# A minibinder for the aromatic face of a cold-shock domain

The surface covered by this binder is a sheet of strands, with exposed aromatic side chains in the middle and charged residues around the edge. It belongs to a cold-shock domain (CSD)-containing protein from Flavobacteriia.

Target sequence: MLQNTIFVKKLLGIELGVPKREKEEIDTIMTGFISFFDTSKGFGFIMDEGGEKIFVHQSNITGEPLERSKVQFEKEKEPKGWVAFRVKII

The starting design was a helical minibinder of 88 residues that could not be placed on the target with confidence.

Starting sequence: MERLIRLAEAAIEYFEYPVDPERYVGDRIRIFRDVLRELNEAIEEMRDRDPEMRRRLLRARRRLLRAYRRFLREVAERRRREARAANQ

Structure prediction before any mutation:
């Protein structure tokens, strides 16, 4: 039964496709402000409370990212820096 | 024109920011193209109007081009490493 075999493979693929990111959850909640953002280009930077500049992409922001807006966010370690995600305007 | 200088400087930081070069590759290329176009238009507009601003815009363009070439080089290098790993 060829269709049954294909159907089973699709179901297994879906189950195996579940993201394995639970170990990578970042528990640190940060605050800072948007030091630069361009809505037409879709990127910007956050200045955290420690004075560190952190890259942020529009896709990771909830709300309107205006300059000087205070934000709450999480950050993800990259090999040479940080990327902000789950950014909320507060 | 000050806003455009700030935009160009932010784009340079975006290319130089130490993040996986494959992350947002298409977005970075689009941003480069759009900012370069705006810079070229402003440079031409300032030719006979504001030589100091034109000079600042030319510097920003030069820095942007350098940053973009470095970004492309890093993307190419990473892809070569991945290709070698896949062949092992």
């Amino acid at each position: 039964m060829l269709q049954n075999t294909i159907f089973v493979k699709k179901l297994l693929g879906i189950e195996l496709g579940v993201p394995k990111r639970e170990k990578e959850e970042i528990d640190t909640i940060m605050t800072g402000f948007i030091s630069f953002f361009d809505t037409s280009k879709g990127f910007g930077f956050i200045m955290d409370e420690g004075g560190e500049k952190i890259f942020v992409h529009q896709s990771n922001i909830t709300g309107e990212p205006l300059e000087r807006s205070k934000v709450q966010f999480e950050k993800e370690k990259e090999p040479k820096g940080w990327v902000a995600f789950r950014v909320k305007i507060i | 024109m000050e806003r455009l200088i700030r935009l160009a400087e932010a784009a340079i930081e975006y290319f130089e920011y130490p993040v996986d070069p494959e992350r947002y590759v298409g977005d970075r290329i689009r941003i480069f193209r759009d900012v370069l176009r705006e810079l070229n238009e402003a440079i031409e507009e300032m030719r006979d109007r504001d030589p100091e601003m034109r000079r600042r815009l030319l510097r920003a363009r030069r820095r942007l081009l350098r940053a973009y070439r470095r970004f492309l080089r890093e993307v190419a290098e990473r892809r070569r490493r991945e290709a070698r790993a896949a062949n092992q």

All structures and outcomes below come from a structural model, so they are plausible predictions that no experiment has checked. Each mutant was built on the running best and compared with it. Mutated positions always belong to the binder.

## 1. Position 18

Glycine in place of Pro18 left the ranking about the same. Glycine frees a backbone that proline restrains, but loosening this loop did not give the binder a reliable position on the target. The starting design remained the running best.

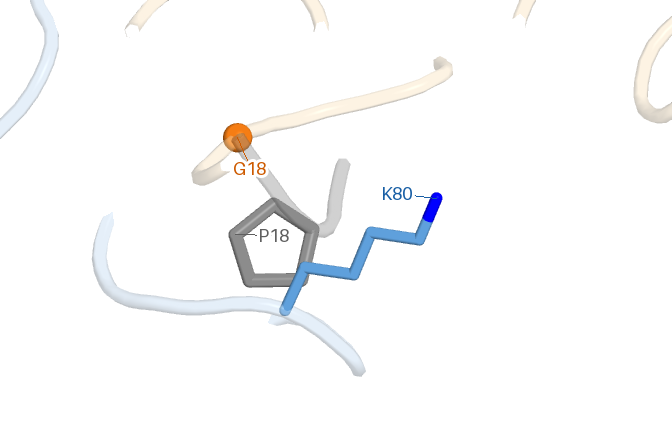
Glycine in place of Pro18 near target Lys80, with the old binder laid onto the new pose; old side chains are gray, new ones orange and target residues blue. Here and below, any dashes link polar atoms that lie close in one sampled model; the description keeps to bonds found in a majority of the models.

## 2. Position 27

With histidine in place of Asp27, in helix 2, the design ranked far better. The binder now had a defined pose, in which His27 hydrogen-bonded to the backbone of target Lys41 and lay against target Phe43 and His57. An imidazole can both donate a hydrogen bond and present a flat face to other rings, which probably suited this spot better than a small carboxylate. This mutant became the running best.

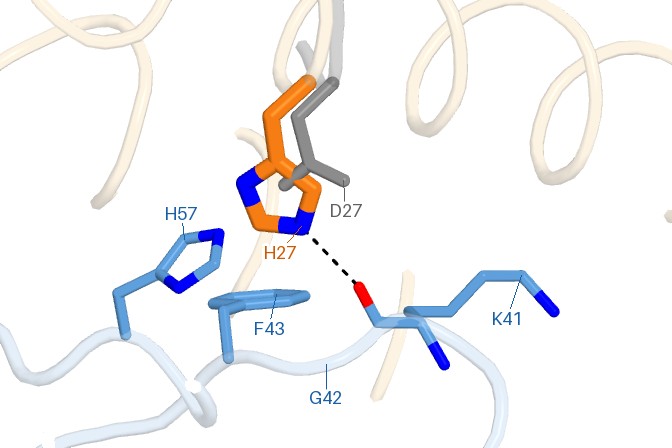
Histidine in place of Asp27, with target Lys41, Gly42, Phe43 and His57.

## 3. Positions 18, 20, 21 and 25

Glycines in place of Pro18 and Asp20, together with leucines in place of Pro21 and Val25, were predicted to strengthen binding. Pro18 had rested on target Lys80, whereas Gly18 brushed target Phe55, Glu78, Lys80 and Gly81. Asp20 had grazed Glu78, an acid beside an acid, and Gly20 made a backbone hydrogen bond to it instead, although binder Val19 lost its contact there. Leu21 just reached Lys80, and position 25, in helix 2, stayed clear of the target.

A more flexible, less acidic loop may have fitted this edge better, but no single mutation can take the credit. All four were carried forward.

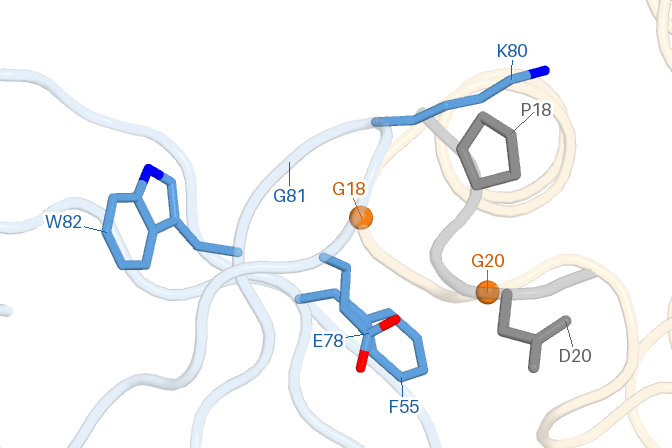
Glycines in place of Pro18 and Asp20, with target Phe55, Glu78, Lys80, Gly81 and Trp82 and the old binder laid onto the new pose.

## 4. Position 31

Threonine in place of Ile31 ranked worse and was dropped. From helix 2, the isoleucine had leaned on both Lys41 and Phe43 of the target, while threonine reached only Phe43. The stem of a lysine is hydrocarbon, and the smaller, more polar threonine probably could not cover it as well.

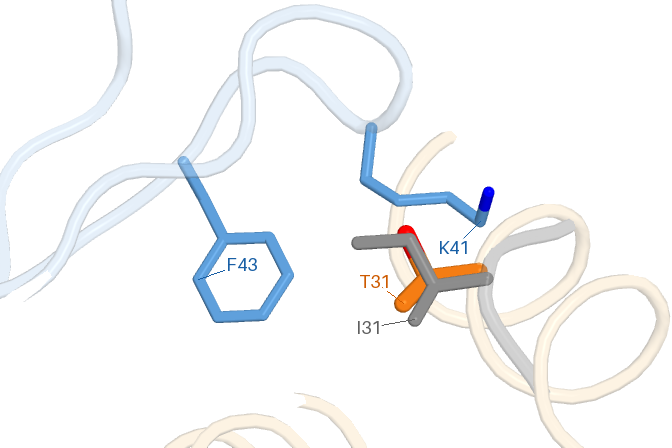
Threonine in place of Ile31, with target Lys41 and Phe43.

## 5. Position 18

The modelled interaction got much weaker with glutamate in place of Gly18. The glutamate lay against target Lys80 without forming a salt bridge, and the light contacts with target Phe55, Glu78 and Gly81 disappeared. A charged side chain may have kept the loop from settling close, perhaps through repulsion from Glu78. Glycine was retained.

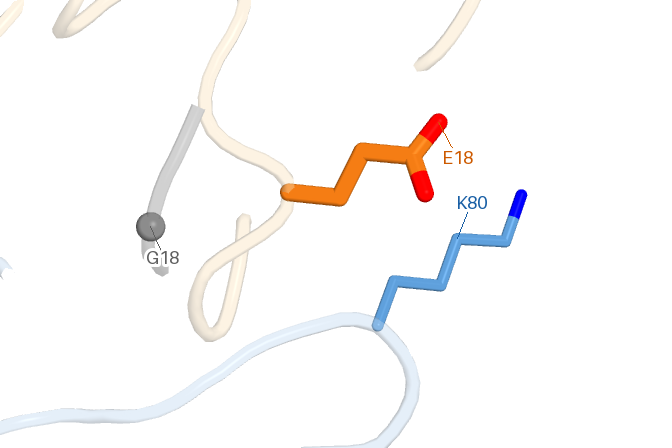
Glutamate in place of Gly18 beside target Lys80, with the old binder laid onto the new pose.

## 6. Positions 13, 17, 23 and 38

A mutant with arginine in place of Glu13, isoleucine in place of Tyr17, glutamine in place of Arg23 and arginine in place of Glu38 ranked far worse. Binder Glu13 (helix 1) and Glu38 (helix 2) had formed salt bridges with target Lys53 and Lys41, respectively, and the arginines put positive charge beside those same lysines. In the loop, Gln23 gave up the arginine's bridges to target Glu76 and Glu78 and only grazed Val8. Ile17 still touched the target's aromatic patch but lacked the tyrosine's hydrogen bond to the Lys53 backbone.

Binder Asp34 picked up a bridge to Lys41, while binder Arg3, Leu7 and Tyr24 each lost a contact. The spoiled charge pairing is a likely cause, though the mutations cannot be separated. None was kept.

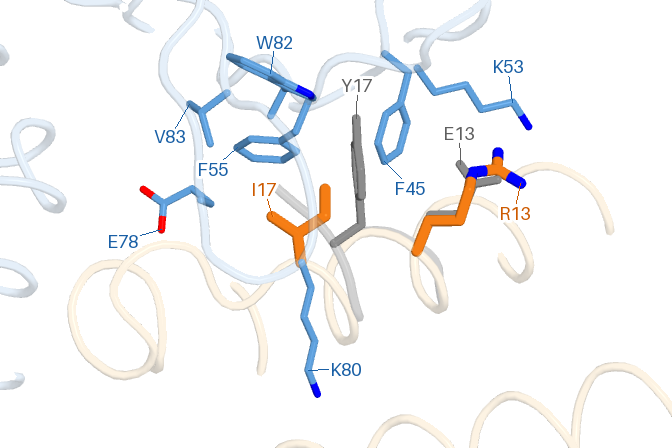
Isoleucine in place of Tyr17 and arginine in place of Glu13, with target residues including Phe45, Lys53 and Phe55 and the old binder laid onto the new pose.

## 7. Positions 17, 20, 27 and 31

Arginine in place of Tyr17, aspartates in place of Gly20 and His27, and alanine in place of Ile31 were together predicted to weaken binding greatly. No dependable pose remained. The mutant undid the histidine that had first positioned the binder, restored an acid near target Glu78 and cut back the side chain covering target Lys41 and Phe43. It also removed the tyrosine ring from target Phe45 and Gly81. Any of these could have contributed, and the set was discarded.

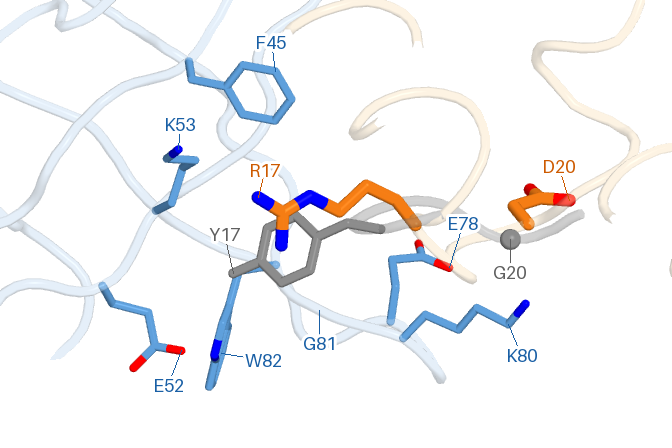
Arginine in place of Tyr17 and aspartate in place of Gly20, laid onto the earlier design's pose, with target residues including Phe45, Lys53 and Glu78.

## 8. Positions 17 and 31

Glutamate in place of Tyr17, paired with alanine in place of Ile31, ranked far worse and was not kept. The binder's position became uncertain even with His27 present, so the histidine was not sufficient by itself. Helices 1 and 2 each lost a large side chain that had covered a target phenylalanine, Phe45 or Phe43, and an acid and a methyl group were probably poor substitutes.

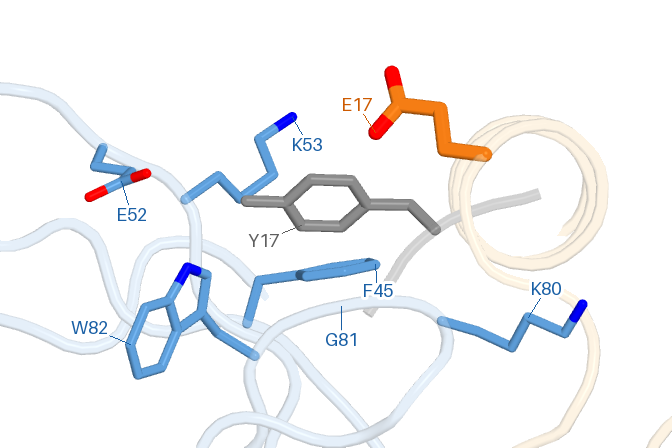
Glutamate in place of Tyr17, with target residues including Phe45, Lys53 and Gly81.

## 9. Positions 7 and 11

With asparagine in place of Leu7 and valine in place of Ala11, both in helix 1, the design was predicted to bind far more weakly. It could no longer be placed reliably. Leu7 had nestled among target Phe36, Asp38, Lys41 and Phe43, while Ala11 only skimmed Phe43. Burying a polar amide against those rings seems the likelier problem, although valine is also a poorer helix former than alanine. Both mutations were dropped.

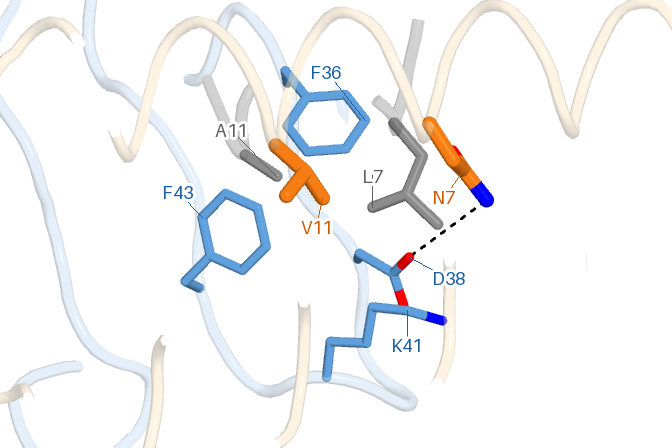
Asparagine in place of Leu7 and valine in place of Ala11, with target Phe36, Asp38, Lys41 and Phe43.

## 10. Position 6

Phenylalanine in place of Arg6, in helix 1, ranked far worse. Both side chains lay against target Phe36, but only arginine could also form a salt bridge with target Glu67. Binder Arg3 lost its bridge to target Asp38 and binder Glu13 its packing against target Lys53, while binder Val19 regained contact with target Glu78. Arginine apparently served both the ring and the acid, and an aromatic partner for Phe36 did not make up for it. Arg6 stayed.

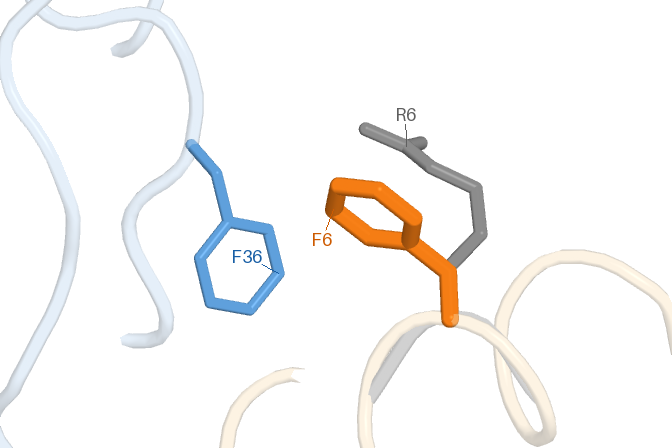
Phenylalanine in place of Arg6 beside target Phe36, with the old binder laid onto the new pose.

## 11. Positions 11 and 15

The modelled interaction got much stronger with leucines in place of Ala11 and Phe15. The local contacts do not explain why: position 11 still only skimmed target Phe43, and position 15 had no lasting contact with the target before or after. Farther along, binder Tyr17 came to rest on target Glu78 and binder Leu21 made a backbone hydrogen bond to it, while binder Arg23 lost its bridge to that residue.

The leucines may have changed how helix 1 sat against the rest of the binder, and so how it met the target. The pair was adopted in the new running best.

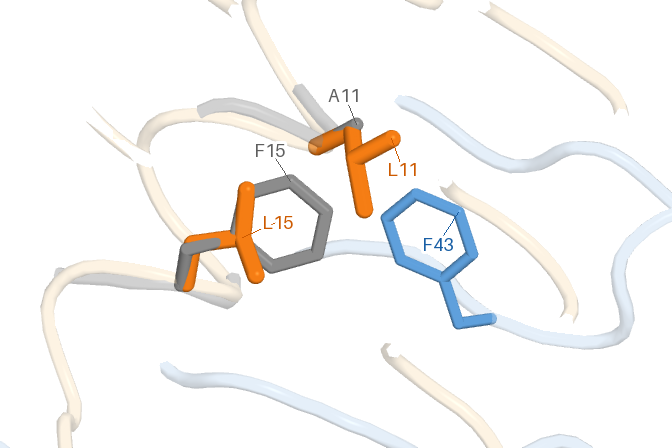
Leucines in place of Ala11 and Phe15, with target Phe43.

## 12. Positions 3, 7, 13 and 74

Combining tyrosine in place of Arg3, asparagine in place of Leu7, glycine in place of Glu13 and lysine in place of Glu74 gave a design that ranked far worse. Its pose was unresolved. Arg3, Glu13 and Glu74 had formed salt bridges with target Glu67, Lys53 and Lys80, respectively, and none of the replacements had the charge to do so. Helix 1 also lost the nonpolar bulk of Leu7, and helix 3 now carried a positive charge that would have faced Lys80. The blame could not be apportioned, and the running best stood.

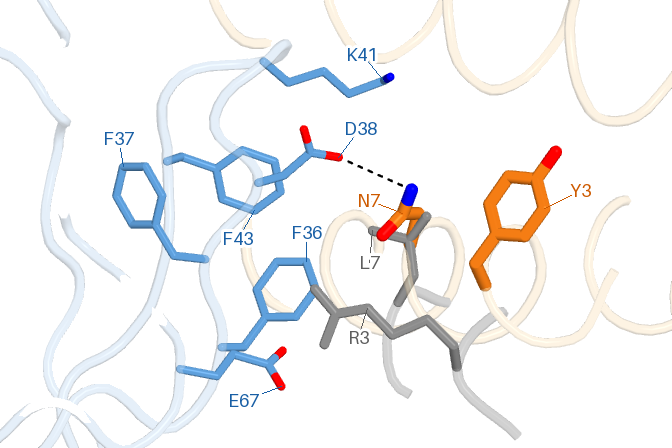
Asparagine in place of Leu7 and tyrosine in place of Arg3, with target residues including Phe36, Phe37, Phe43 and Glu67.

## 13. Positions 3 and 14

Leucine in place of Arg3 with aspartate in place of Tyr14 was predicted to weaken binding sharply. The model no longer settled on a pose. Leucine could supply neither the arginine's hydrogen bond to the backbone of target Phe37 nor its bridge to target Glu67. Tyr14 had spanned target Phe43 and Phe55, where a short, charged aspartate would probably shed water for little return. Neither mutation was kept.

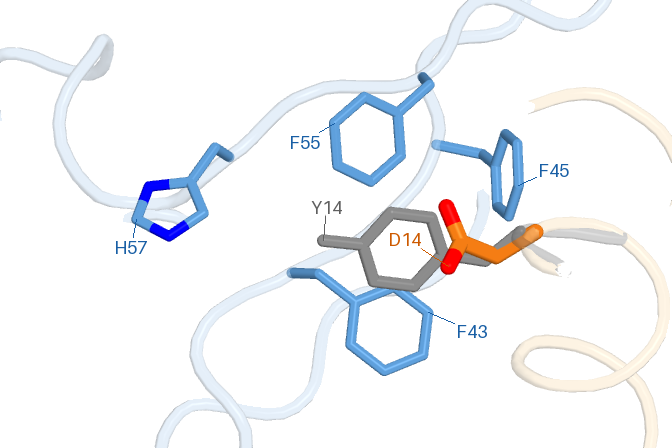
Aspartate in place of Tyr14, laid onto the earlier design's pose, with target Phe43, Phe45, Phe55 and His57.

## 14. Positions 6 and 7

Isoleucine in place of Arg6 and proline in place of Leu7 together ranked far worse and were set aside. Confidence in the pose was lost. In the running best, Arg6 hydrogen-bonded to the backbone of target Ser35 as well as engaging Phe36 and Glu67, and isoleucine could imitate only the nonpolar part. Proline, which lacks a backbone NH, probably also distorted helix 1 where Leu7 had met the target's rings.

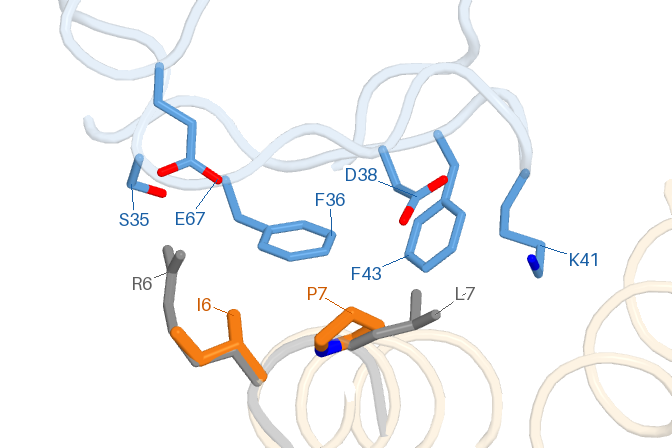
Proline in place of Leu7 and isoleucine in place of Arg6, laid onto the earlier design's pose, with target residues including Ser35, Phe36, Phe43 and Glu67.

## 15. Positions 17 and 27

The mutant carrying aspartate in place of Tyr17 and glutamate in place of His27 was predicted to bind much more weakly. It had no trustworthy placement. By this stage Tyr17 lay among target Phe55, Glu78, Gly81 and Trp82 and hydrogen-bonded to the backbones of Phe55 and Trp82, while His27 held the backbone of target Lys41. Carboxylates offer neither a ring nor a hydrogen-bond donor, so both sites may have suffered. The running best was unchanged.

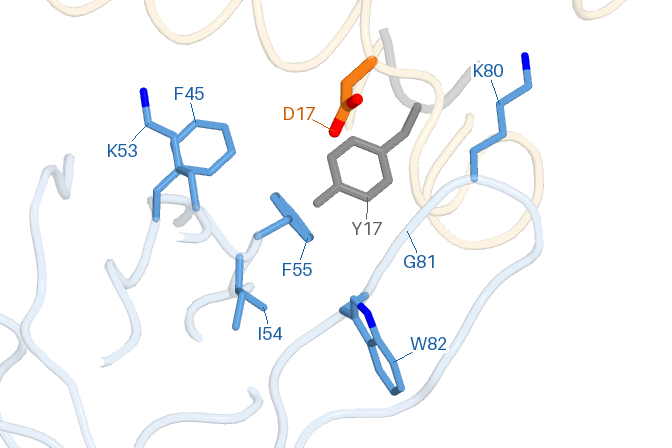
Aspartate in place of Tyr17, with target residues including Phe55, Gly81 and Trp82.

## 16. Positions 13 and 14

With aspartate in place of Glu13 and proline in place of Tyr14, the design ranked far worse. Again the binder could not be positioned with confidence. Aspartate kept the charge but may have been too short to lie across target Phe45 and pair with Lys53. Proline removed the ring that had covered target Phe43 and Phe55 and probably disrupted helix 1, so the cost of aspartate alone remained unknown. The pair was dropped.

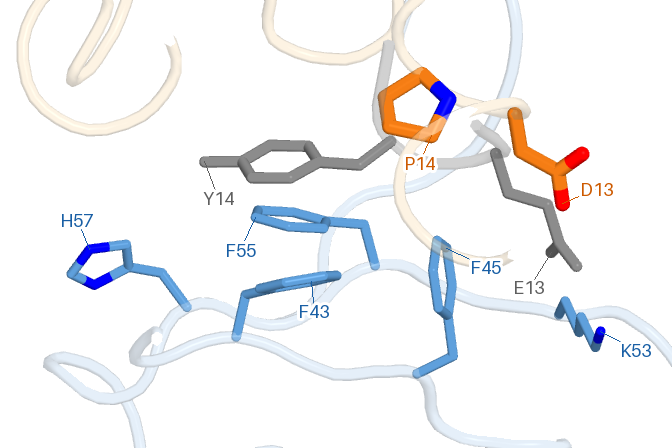
Proline in place of Tyr14 and aspartate in place of Glu13, laid onto the earlier design's pose, with target residues including Phe43, Phe45, Lys53 and Phe55.

## What this target wants from a binder

The best design overall was mutant 11, which ranked far better than the start and had a confidently predicted interface. It carried Leu11, Leu15, Gly18, Gly20, Leu21, Leu25 and His27.

Final sequence: MERLIRLAEALIEYLEYGVGLERYLGHRIRIFRDVLRELNEAIEEMRDRDPEMRRRLLRARRRLLRAYRRFLREVAERRRREARAANQ

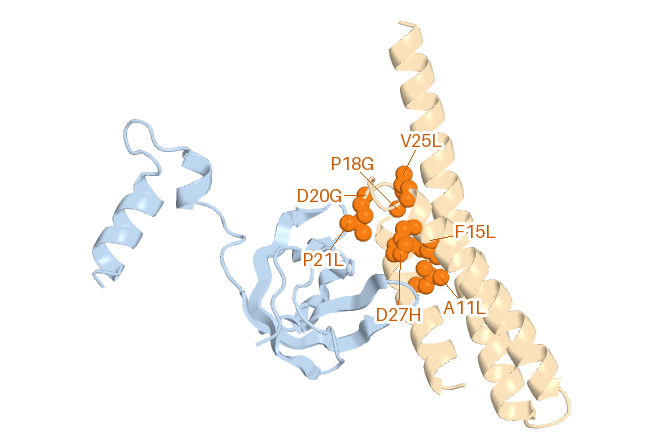
The whole final complex, with the target pale blue, the binder pale orange and the side chains that differ from the start as orange spheres.

The predictions favor an intact helix 1 laid across the target's Phe36, Phe43, Phe45 and Phe55, with nonpolar Leu7 and Ala10 and aromatic Tyr14 and Tyr17 covering the rings. In the binder's loop, they favor glycines at 18 and 20, with Leu21 against target Phe55, Glu78 and Val83, and Tyr24 against target Phe55 and His57 and hydrogen-bonded to Asn60. On helix 2, they favor histidine at 27, bonded to the target's Lys41 backbone, and a substantial nonpolar side chain at 31. The leucines at 11 and 15 helped as a pair, probably indirectly.

Around the rim, the predictions favor complementary charges: binder Arg3 and Arg6 for target Glu67, and binder Glu13, Glu38 and Glu74 for target Lys53, Lys41 and Lys80, respectively.

Single mutations support the choices at positions 6, 18, 27 and 31, while the rest are inferred from combined mutants and modelled contacts. On that evidence, a design should avoid acids at 18 and 27, small polar or charged side chains over the aromatic patch, positive charges facing the target's lysines, nonpolar replacements for the arginines at 3 and 6, and proline within helix 1.